# Fitting a nanobody to a Toprim domain surface

How can a binder cover exposed hydrophobic side chains while accommodating the charges around them? That is the problem at this site on a Toprim domain-containing protein from a Candidatus Woesearchaeota archaeon, where leucines, a proline and a phenylalanine lie among acidic and basic residues. All structures and outcomes here are computed predictions, and real binding may differ.

Target: MHHQDYELLLSFLEKIKEEKTLIIVEGKKDKRALELRGIDINQIVLLGKPLFLVVEEIVQKIDEEHLPKRVVLLTDLDVEGRKLYSTLCQDLNTHGIQINNELRNFLSKNTKLKQIEGLTSYLSTLQH

Starting nanobody: EVQLVESGGGLVQAGGSLRLSCVASGINLEDSEIAWYRQPPGNERDWVATIFVERKYYADSVKGRFTVSRDNAKNTLYLQMNSLEPEDTATYYCWDYSRRIWGQGTLVTVSS

The two are predicted to dock like this:
């Protein structure tokens, strides 16, 4: 049991919630897991559509809701997820939107879930 | 230099089928978000379908009739169009999202 890792993960999520940072996830299960942890549904963007539409949604939300020009991007850590990450990062940077990598890096270093899909599975294991 | 070249357009009767090709050079389609768009005569370009890695997305007007696919060895994107309707008449373009690059287009005419 890694109490420090659990507390650090919760601190990342609390910071996201308090700062109203947009968080981009791949699937509905990941969105559900974040909602259950208190993240506002308006802060969560799904990758279940063409990336140009994902970027349009992010830009529009930041502008309309006066959110920070900073997002957290949680793609899967496999080869496809890295391609999604790289493509989104390039386009978001052209709009002056920065990627906060702290949570993504934490997950990559502190879990054996790099090859297992989804934030949902990881978050479920931490409830214990 | 990046180029996208469409081909396979032509005249087809309603209910018919066509397969369009988009051959890319200067980019690797396997790593790209590539889309098909179409421009009906006198109208704006409309999104048709997108492929990125193994993910495929379709506009509602073409779901169930059109299929996008990619041959990585040939660096070629395909659009299989079945059950064509006169409203599908348009110039069809492929589009590279990251570089904002269009092909030259290929004309599809669907006669009643």
């Amino acid at each position: 049991m890694h109490h420090q890792d659990y507390e650090l993960l919760l601190s990342f999520l609390e910071k996201i919630k308090e700062e109203k940072t947009l968080i981009i996830v791949e699937g509905k299960k990941d969105k559900r897991a974040l909602e259950l942890r208190g993240i506002d549904i308006n802060q969560i963007v799904l990758l279940g559509k063409p990336l140009f539409l994902v970027v349009e949604e992010i830009v529009q939300k930041i502008d309309e809701e006066h959110l920070p020009k900073r997002v957290v991007l949680l793609t899967d850590l496999d080869v496809e997820g890295r391609k999604l990450y790289s493509t989104l990062c390039q386009d978001l940077n052209t709009h002056g939107i920065q990627i906060n990598n702290e949570l993504r890096n934490f997950l990559s270093k502190n879990t054996k879930l790099k090859q297992i899909e989804g934030l949902t599975s990881y978050l479920s294991t931490l409830q214990h | 230099e990046v180029q996208l070249v469409e081909s396979g357009g032509g005249l087809v009767q309603a209910g018919g089928s066509l397969r369009l090709s988009c051959v890319a050079s200067g980019i690797n389609l396997e790593d790209s978000e590539i889309a098909w768009y179409r421009q009906p005569p006198g109208n704006e370009r409309d999104w048709v379908a997108t492929i990125f890695v193994e993910r495929k997305y379709y506009a509602d007007s073409v779901k169930g009739r059109f299929t996008v696919s990619r041959d990585n060895a040939k660096n070629t994107l395909y659009l299989q169009m079945n059950s064509l309707e006169p409203e599908d008449t348009a110039t069809y373009y492929c589009w590279d999202y990251s570089r904002r690059i269009w092909g030259q287009g290929t004309l599809v005419t669907v006669s009643s």

Numbering runs sequentially along each chain, without an antibody scheme. Each candidate is made from, and compared with, the incumbent, the best design so far. Both chains have a Phe52, so note which is meant.

## The loops around target Leu51

What happens when binder Tyr97, in CDR3, is mutated to Arg? Predicted binding is weaker, and the candidate cannot be placed reliably. Tyrosine lies against target Leu51, Phe52 and Asp91 and hydrogen bonds to that aspartate. Arginine could in principle pair with the acid, but probably substitutes poorly for a ring against the hydrophobic residues.

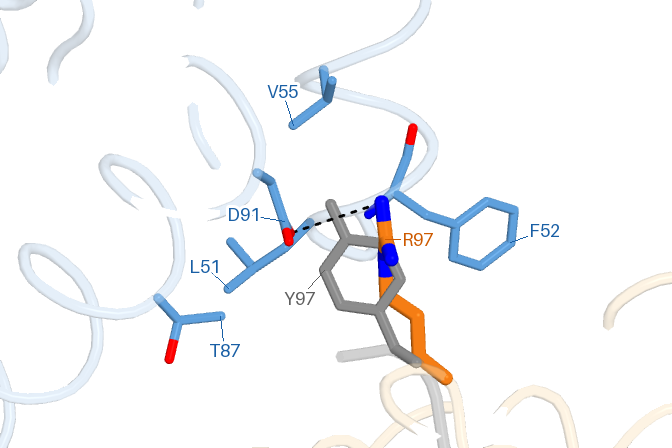
Binder Tyr97 to Arg near target Leu51, Phe52 and Asp91, with the old side chain gray, the new one orange and target residues blue. Here and below, any dashes link polar atoms that lie close in one sampled model; a bond that most other predictions lack is treated as absent in the text.

How does binder Phe52 to Val, in CDR2, fare? It is expected to hurt, and the binding geometry becomes uncertain. The phenylalanine ring spans target Leu51, Lys83, Leu84 and Thr87. Valine is also hydrophobic, but likely too short to cover that surface.

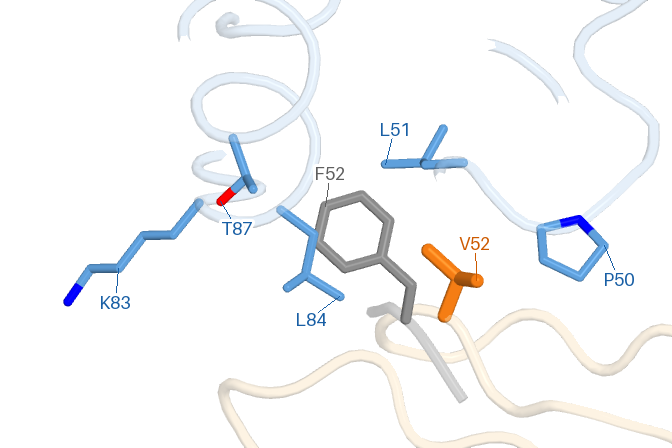
Binder Phe52 to Val, with target Pro50, Leu51, Lys83, Leu84 and Thr87.

What about binder Tyr97 to Gly? The predicted effect is negative, with no dependable model of the complex. Glycine has neither a ring to cover target Leu51 and Phe52 nor a hydroxyl for Asp91, and it may also loosen the loop.

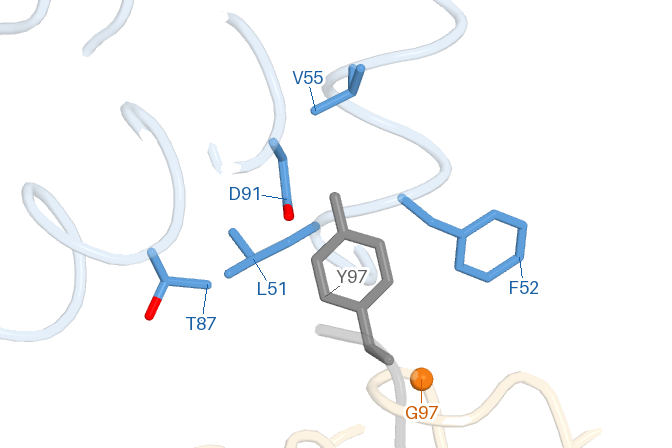
Binder Tyr97 to Gly, with target Leu51, Phe52, Val55, Thr87 and Asp91.

Where does binder Tyr97 to Phe leave the design? It is a poorer predicted binder, again of uncertain placement. Only the hydroxyl is removed, which suggests that the hydrogen bond to target Asp91 matters in addition to the ring's packing.

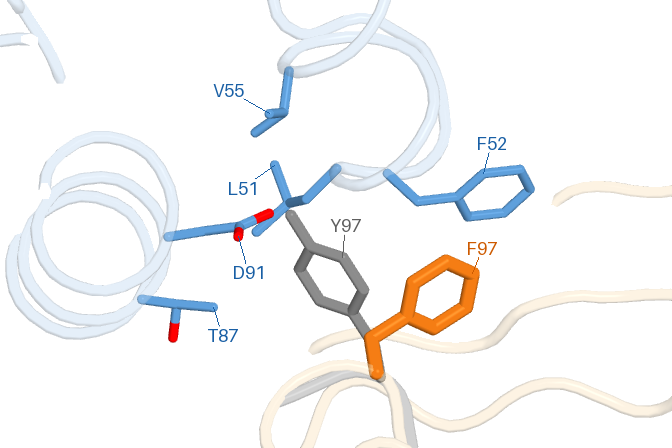
Binder Tyr97 to Phe, laid onto the earlier design's pose, with target Leu51, Phe52 and Asp91.

What follows from binder Phe52 to Ser? The mutation is predicted to destabilize the complex, and no trustworthy arrangement emerges. Small, polar serine would leave target Leu51 and Leu84 poorly covered. Together with valine, it points to a need for hydrophobic bulk.

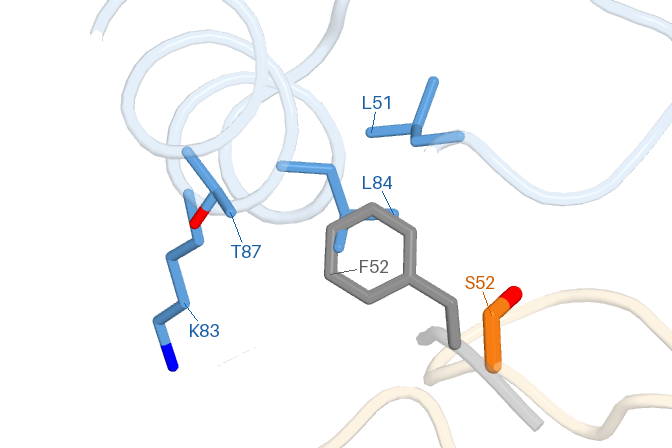
Binder Phe52 to Ser, with target Leu51, Lys83, Leu84 and Thr87.

What does binder Arg100 to Pro do in CDR3? Predicted binding weakens, and the nanobody's position is in doubt. Arginine forms a salt bridge with target Asp91, which proline cannot do. Proline also restricts the backbone, so charge and loop shape could both contribute.

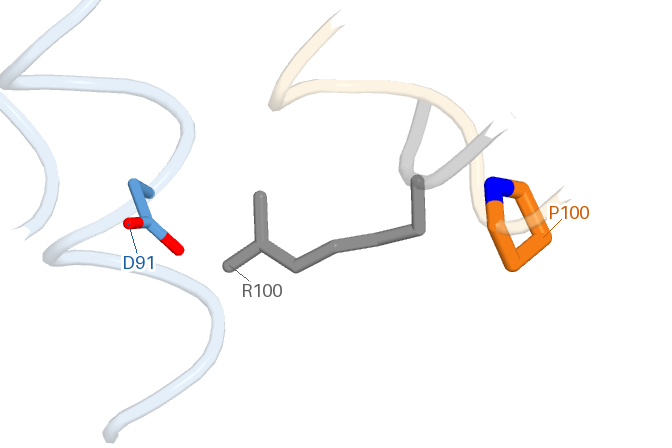
Binder Arg100 to Pro, laid onto the earlier design's pose, with target Asp91.

How does the complex respond to binder Glu33 to Ile, in CDR1? The mutation is expected to hurt, leaving no reliable pose. Glutamate rests against target Pro50 and Leu51 and hydrogen bonds to the backbone of Leu51 and Phe52. Isoleucine looks suited to these nonpolar neighbors, but its side chain cannot accept bonds from their backbone NH groups.

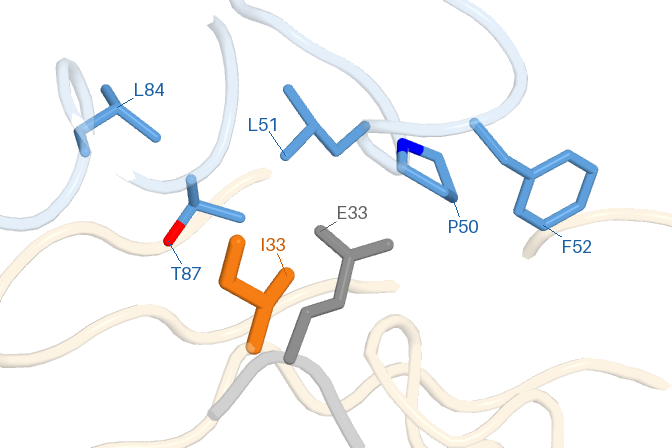
Binder Glu33 to Ile, with target Pro50, Leu51, Phe52, Leu84 and Thr87.

And binder Glu33 to Val? Its predicted effect is also negative, and its placement unsure. Both nonpolar replacements lack the carboxylate, so the likely shared cause is the loss of those hydrogen bonds to the target's backbone.

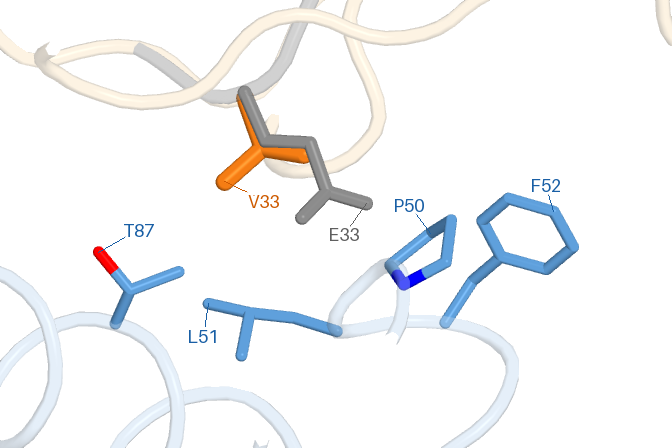
Binder Glu33 to Val, laid onto the earlier design's pose, with target Pro50, Leu51, Phe52 and Thr87.

## CDR2 and CDR1 on the side of target Glu80

What comes of binder Glu54 to Ser, in CDR2? Predicted binding is much stronger, and this candidate becomes the incumbent. Glutamate puts a negative charge close to target Glu80, whereas serine hydrogen bonds to that acid through both side chain and backbone. The gain plausibly combines relief of repulsion with the new bonds.

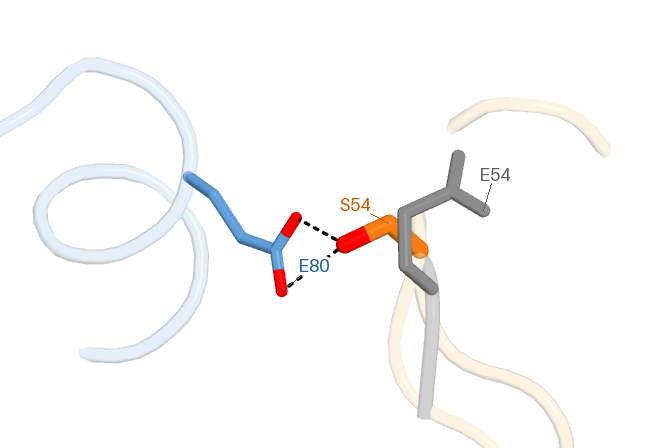
Binder Glu54 to Ser, with target Glu80.

What is the effect of binder Leu29 to Val, in CDR1? It is expected to help, and joins Ser54 in the incumbent. Neither side chain makes lasting contact with the target, although binder Val53 now settles against target Lys83. A small shift of the loops is possible, but the contacts do not establish the cause.

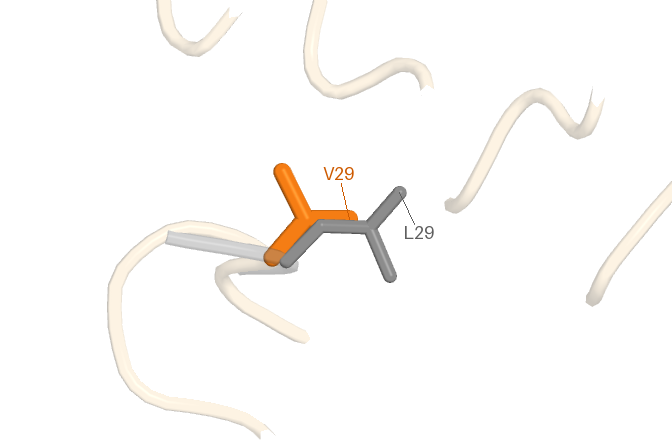
Binder Leu29 to Val, with no target residue close enough to be drawn.

How does binder Val53 to His, in CDR2, compare? This is a far poorer predicted binder, and it cannot be positioned with confidence. Valine nestles against target Glu80 and Lys83, whose side chains have nonpolar stems beneath their charged tips. A wider, more polar ring may fit those stems badly.

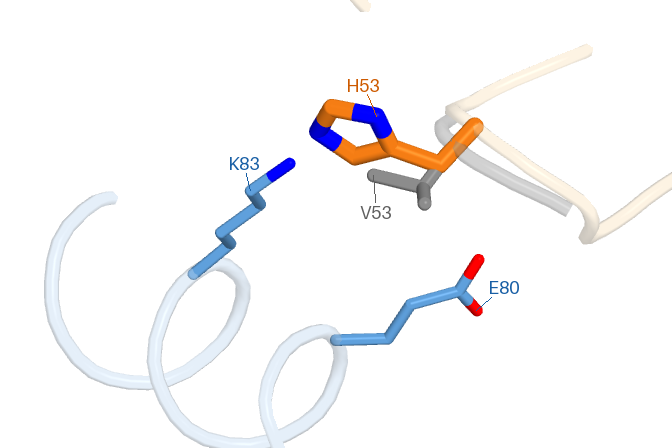
Binder Val53 to His, with target Glu80 and Lys83.

## CDR3 and CDR2 along target Phe52, Thr87 and Gln90

What happens with binder Ser98 to Arg, in CDR3? The predicted effect is strongly negative. Serine only grazes target Thr87, and arginine only grazes Gln90, while binder Val53 loses its contact with target Lys83. The long, charged side chain apparently finds no good partner, though these changes hardly explain so large a drop.

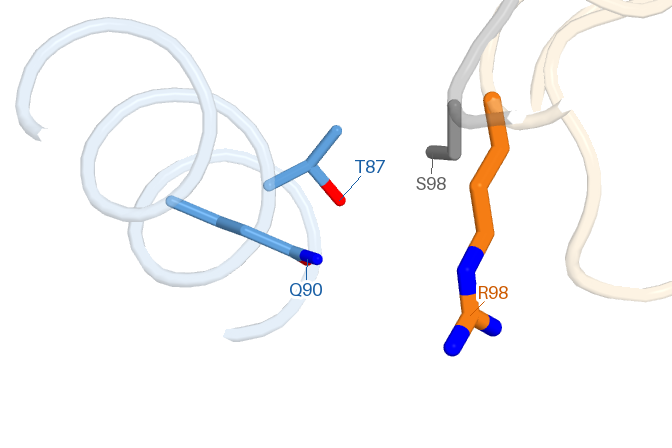
Binder Ser98 to Arg, with target Thr87 and Gln90.

What about binder Trp95 to Met, at the base of CDR3? Predicted binding is much weaker. Tryptophan lies against target Phe52, but methionine keeps no consistent contact. Binder Glu33 also loses its hydrogen bond to the backbone of target Phe52, and binder Ser54 its backbone bond to target Glu80. The rigid indole may therefore help seat the wider interface.

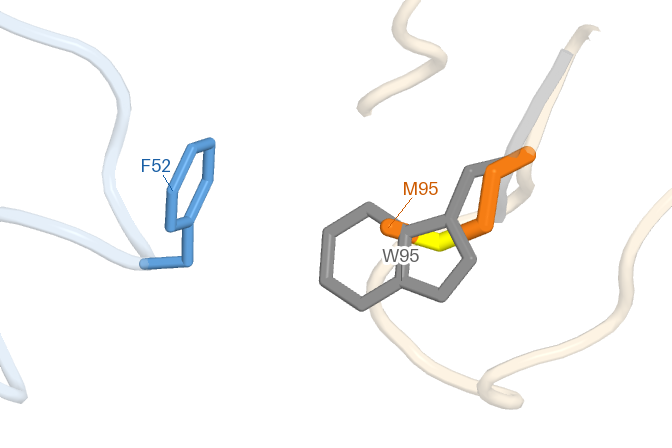
Binder Trp95 to Met, with target Phe52.

How does binder Tyr97 to Thr fare? It is predicted to destabilize the complex greatly, and yields no credible pose. The incumbent's tyrosine touches target Thr87 as well as Leu51, Phe52 and Asp91. Threonine retains a hydroxyl, but is probably too short to carry it to Asp91 or replace the ring's packing.

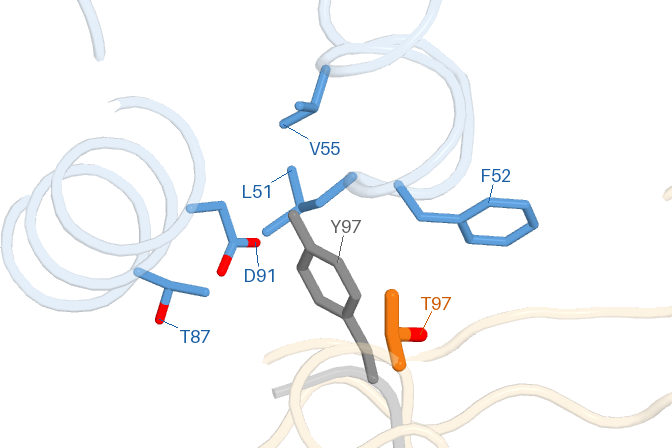
Binder Tyr97 to Thr, with target Leu51, Phe52, Val55, Thr87 and Asp91.

What does binder Ser98 to Leu do? It gives a better predicted binder and is carried forward with Ser54 and Val29. Where serine brushes target Thr87, leucine fits against both Thr87 and Gln90. Binder Arg55 gains a hydrogen bond to the backbone of target Leu47, while binder Ser54 gives up its backbone bond to target Glu80. Set beside arginine, this suggests that the position rewards nonpolar packing more than length.

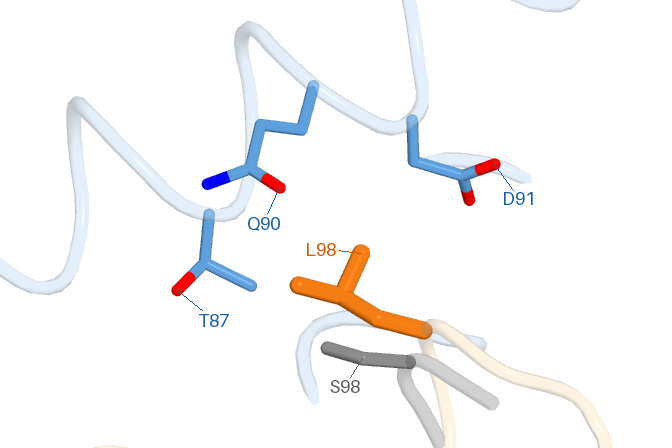
Binder Ser98 to Leu, with target Thr87, Gln90 and Asp91.

What results from binder Tyr97 to Trp? The mutation is expected to hurt badly. Tryptophan keeps the tyrosine's packing partners and adds target Val55, but loses the hydrogen bond to Asp91. Binder Leu98 also parts from target Thr87, and binder Arg55 from the backbone of target Leu47. Extra surface seemingly cannot replace a tyrosine-sized ring with a well-placed hydroxyl.

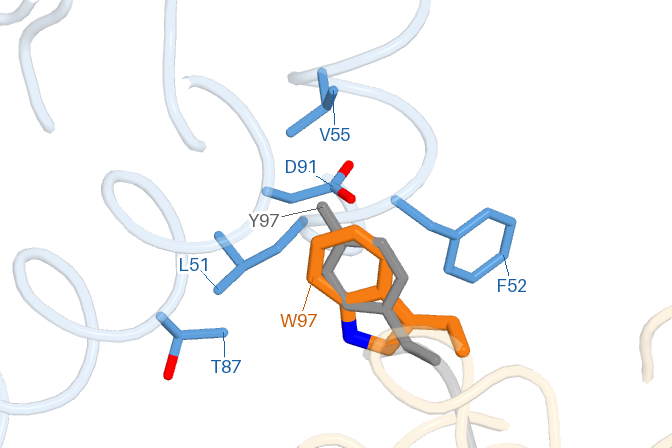
Binder Tyr97 to Trp, with target Leu51, Phe52, Val55, Thr87 and Asp91.

How does binder Phe52 to Val behave in the present incumbent? Predicted binding is far weaker. Valine keeps target Leu51 but no longer reaches Lys83, Leu84 or Thr87, supporting the earlier inference about bulk. Binder Trp47 picks up contact with target Phe52, but binder Arg55 loses its bond to target Leu47, and binder Leu98 its contact with target Gln90.

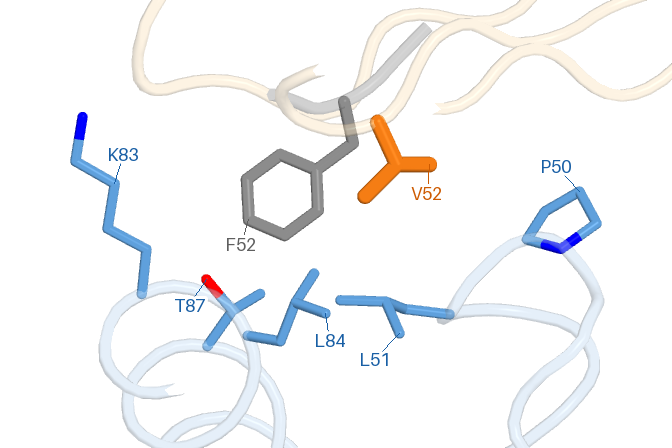
Binder Phe52 to Val, with target Pro50, Leu51, Lys83, Leu84 and Thr87.

What about binder Val53 to Ile? Predicted binding is essentially unchanged, so the incumbent keeps valine. Isoleucine preserves the contacts with target Glu80 and Lys83 and adds Leu84, while binder Ser54 regains its backbone bond to target Glu80. The position seems to tolerate a slightly larger aliphatic side chain without rewarding it.

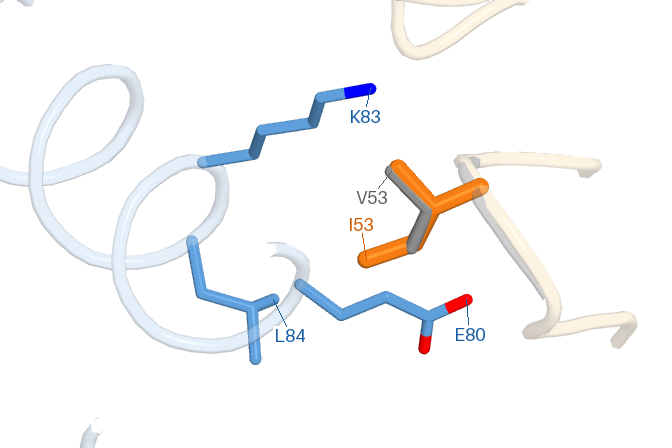
Binder Val53 to Ile, with target Glu80, Lys83 and Leu84.

## The whole interface

The best design combines Leu29 to Val, Glu54 to Ser and Ser98 to Leu. It is a far better predicted binder than the starting nanobody, with a confidently modelled interface.

Final nanobody: EVQLVESGGGLVQAGGSLRLSCVASGINVEDSEIAWYRQPPGNERDWVATIFVSRKYYADSVKGRFTVSRDNAKNTLYLQMNSLEPEDTATYYCWDYLRRIWGQGTLVTVSS

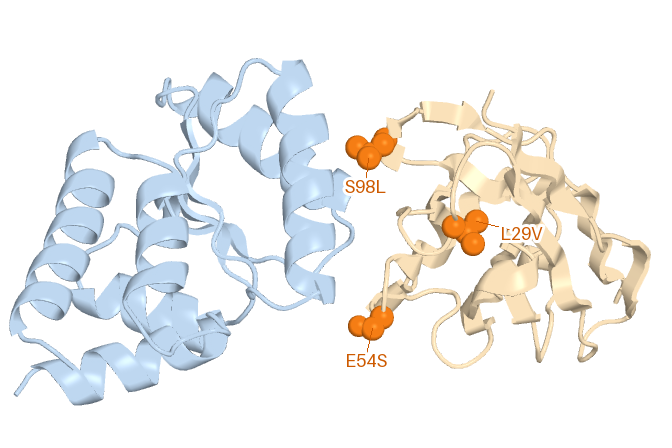
The final complex, with the target pale blue, the binder pale orange and side chains that differ from the start as orange spheres.

The predictions favor an aromatic center: binder Phe52 across target Leu51, Leu84 and Thr87, binder Trp95 against target Phe52, and binder Tyr97 joining ring packing to a hydrogen bond with target Asp91. Around it they favor aliphatic side chains, Val or Ile at binder position 53 and Leu at 98. Val is preferred to Leu at 29, for unclear reasons.

The favored polar groups have specific partners: binder Glu33 for the backbone of target Leu51 and Phe52, neutral binder Ser54 for target Glu80, and binder Arg100 for target Asp91. Binder Asp31 and Arg55 also form modelled salt bridges, to target Lys83 and to target Glu26 and Glu80 respectively, but are untested by mutation.

The predictions argue against an acid facing target Glu80. On the binder, they disfavor shrinking the central aromatics, replacing Tyr97 even with another ring, making position 33 nonpolar, and placing His at 53, Arg at 98 or Pro at 100.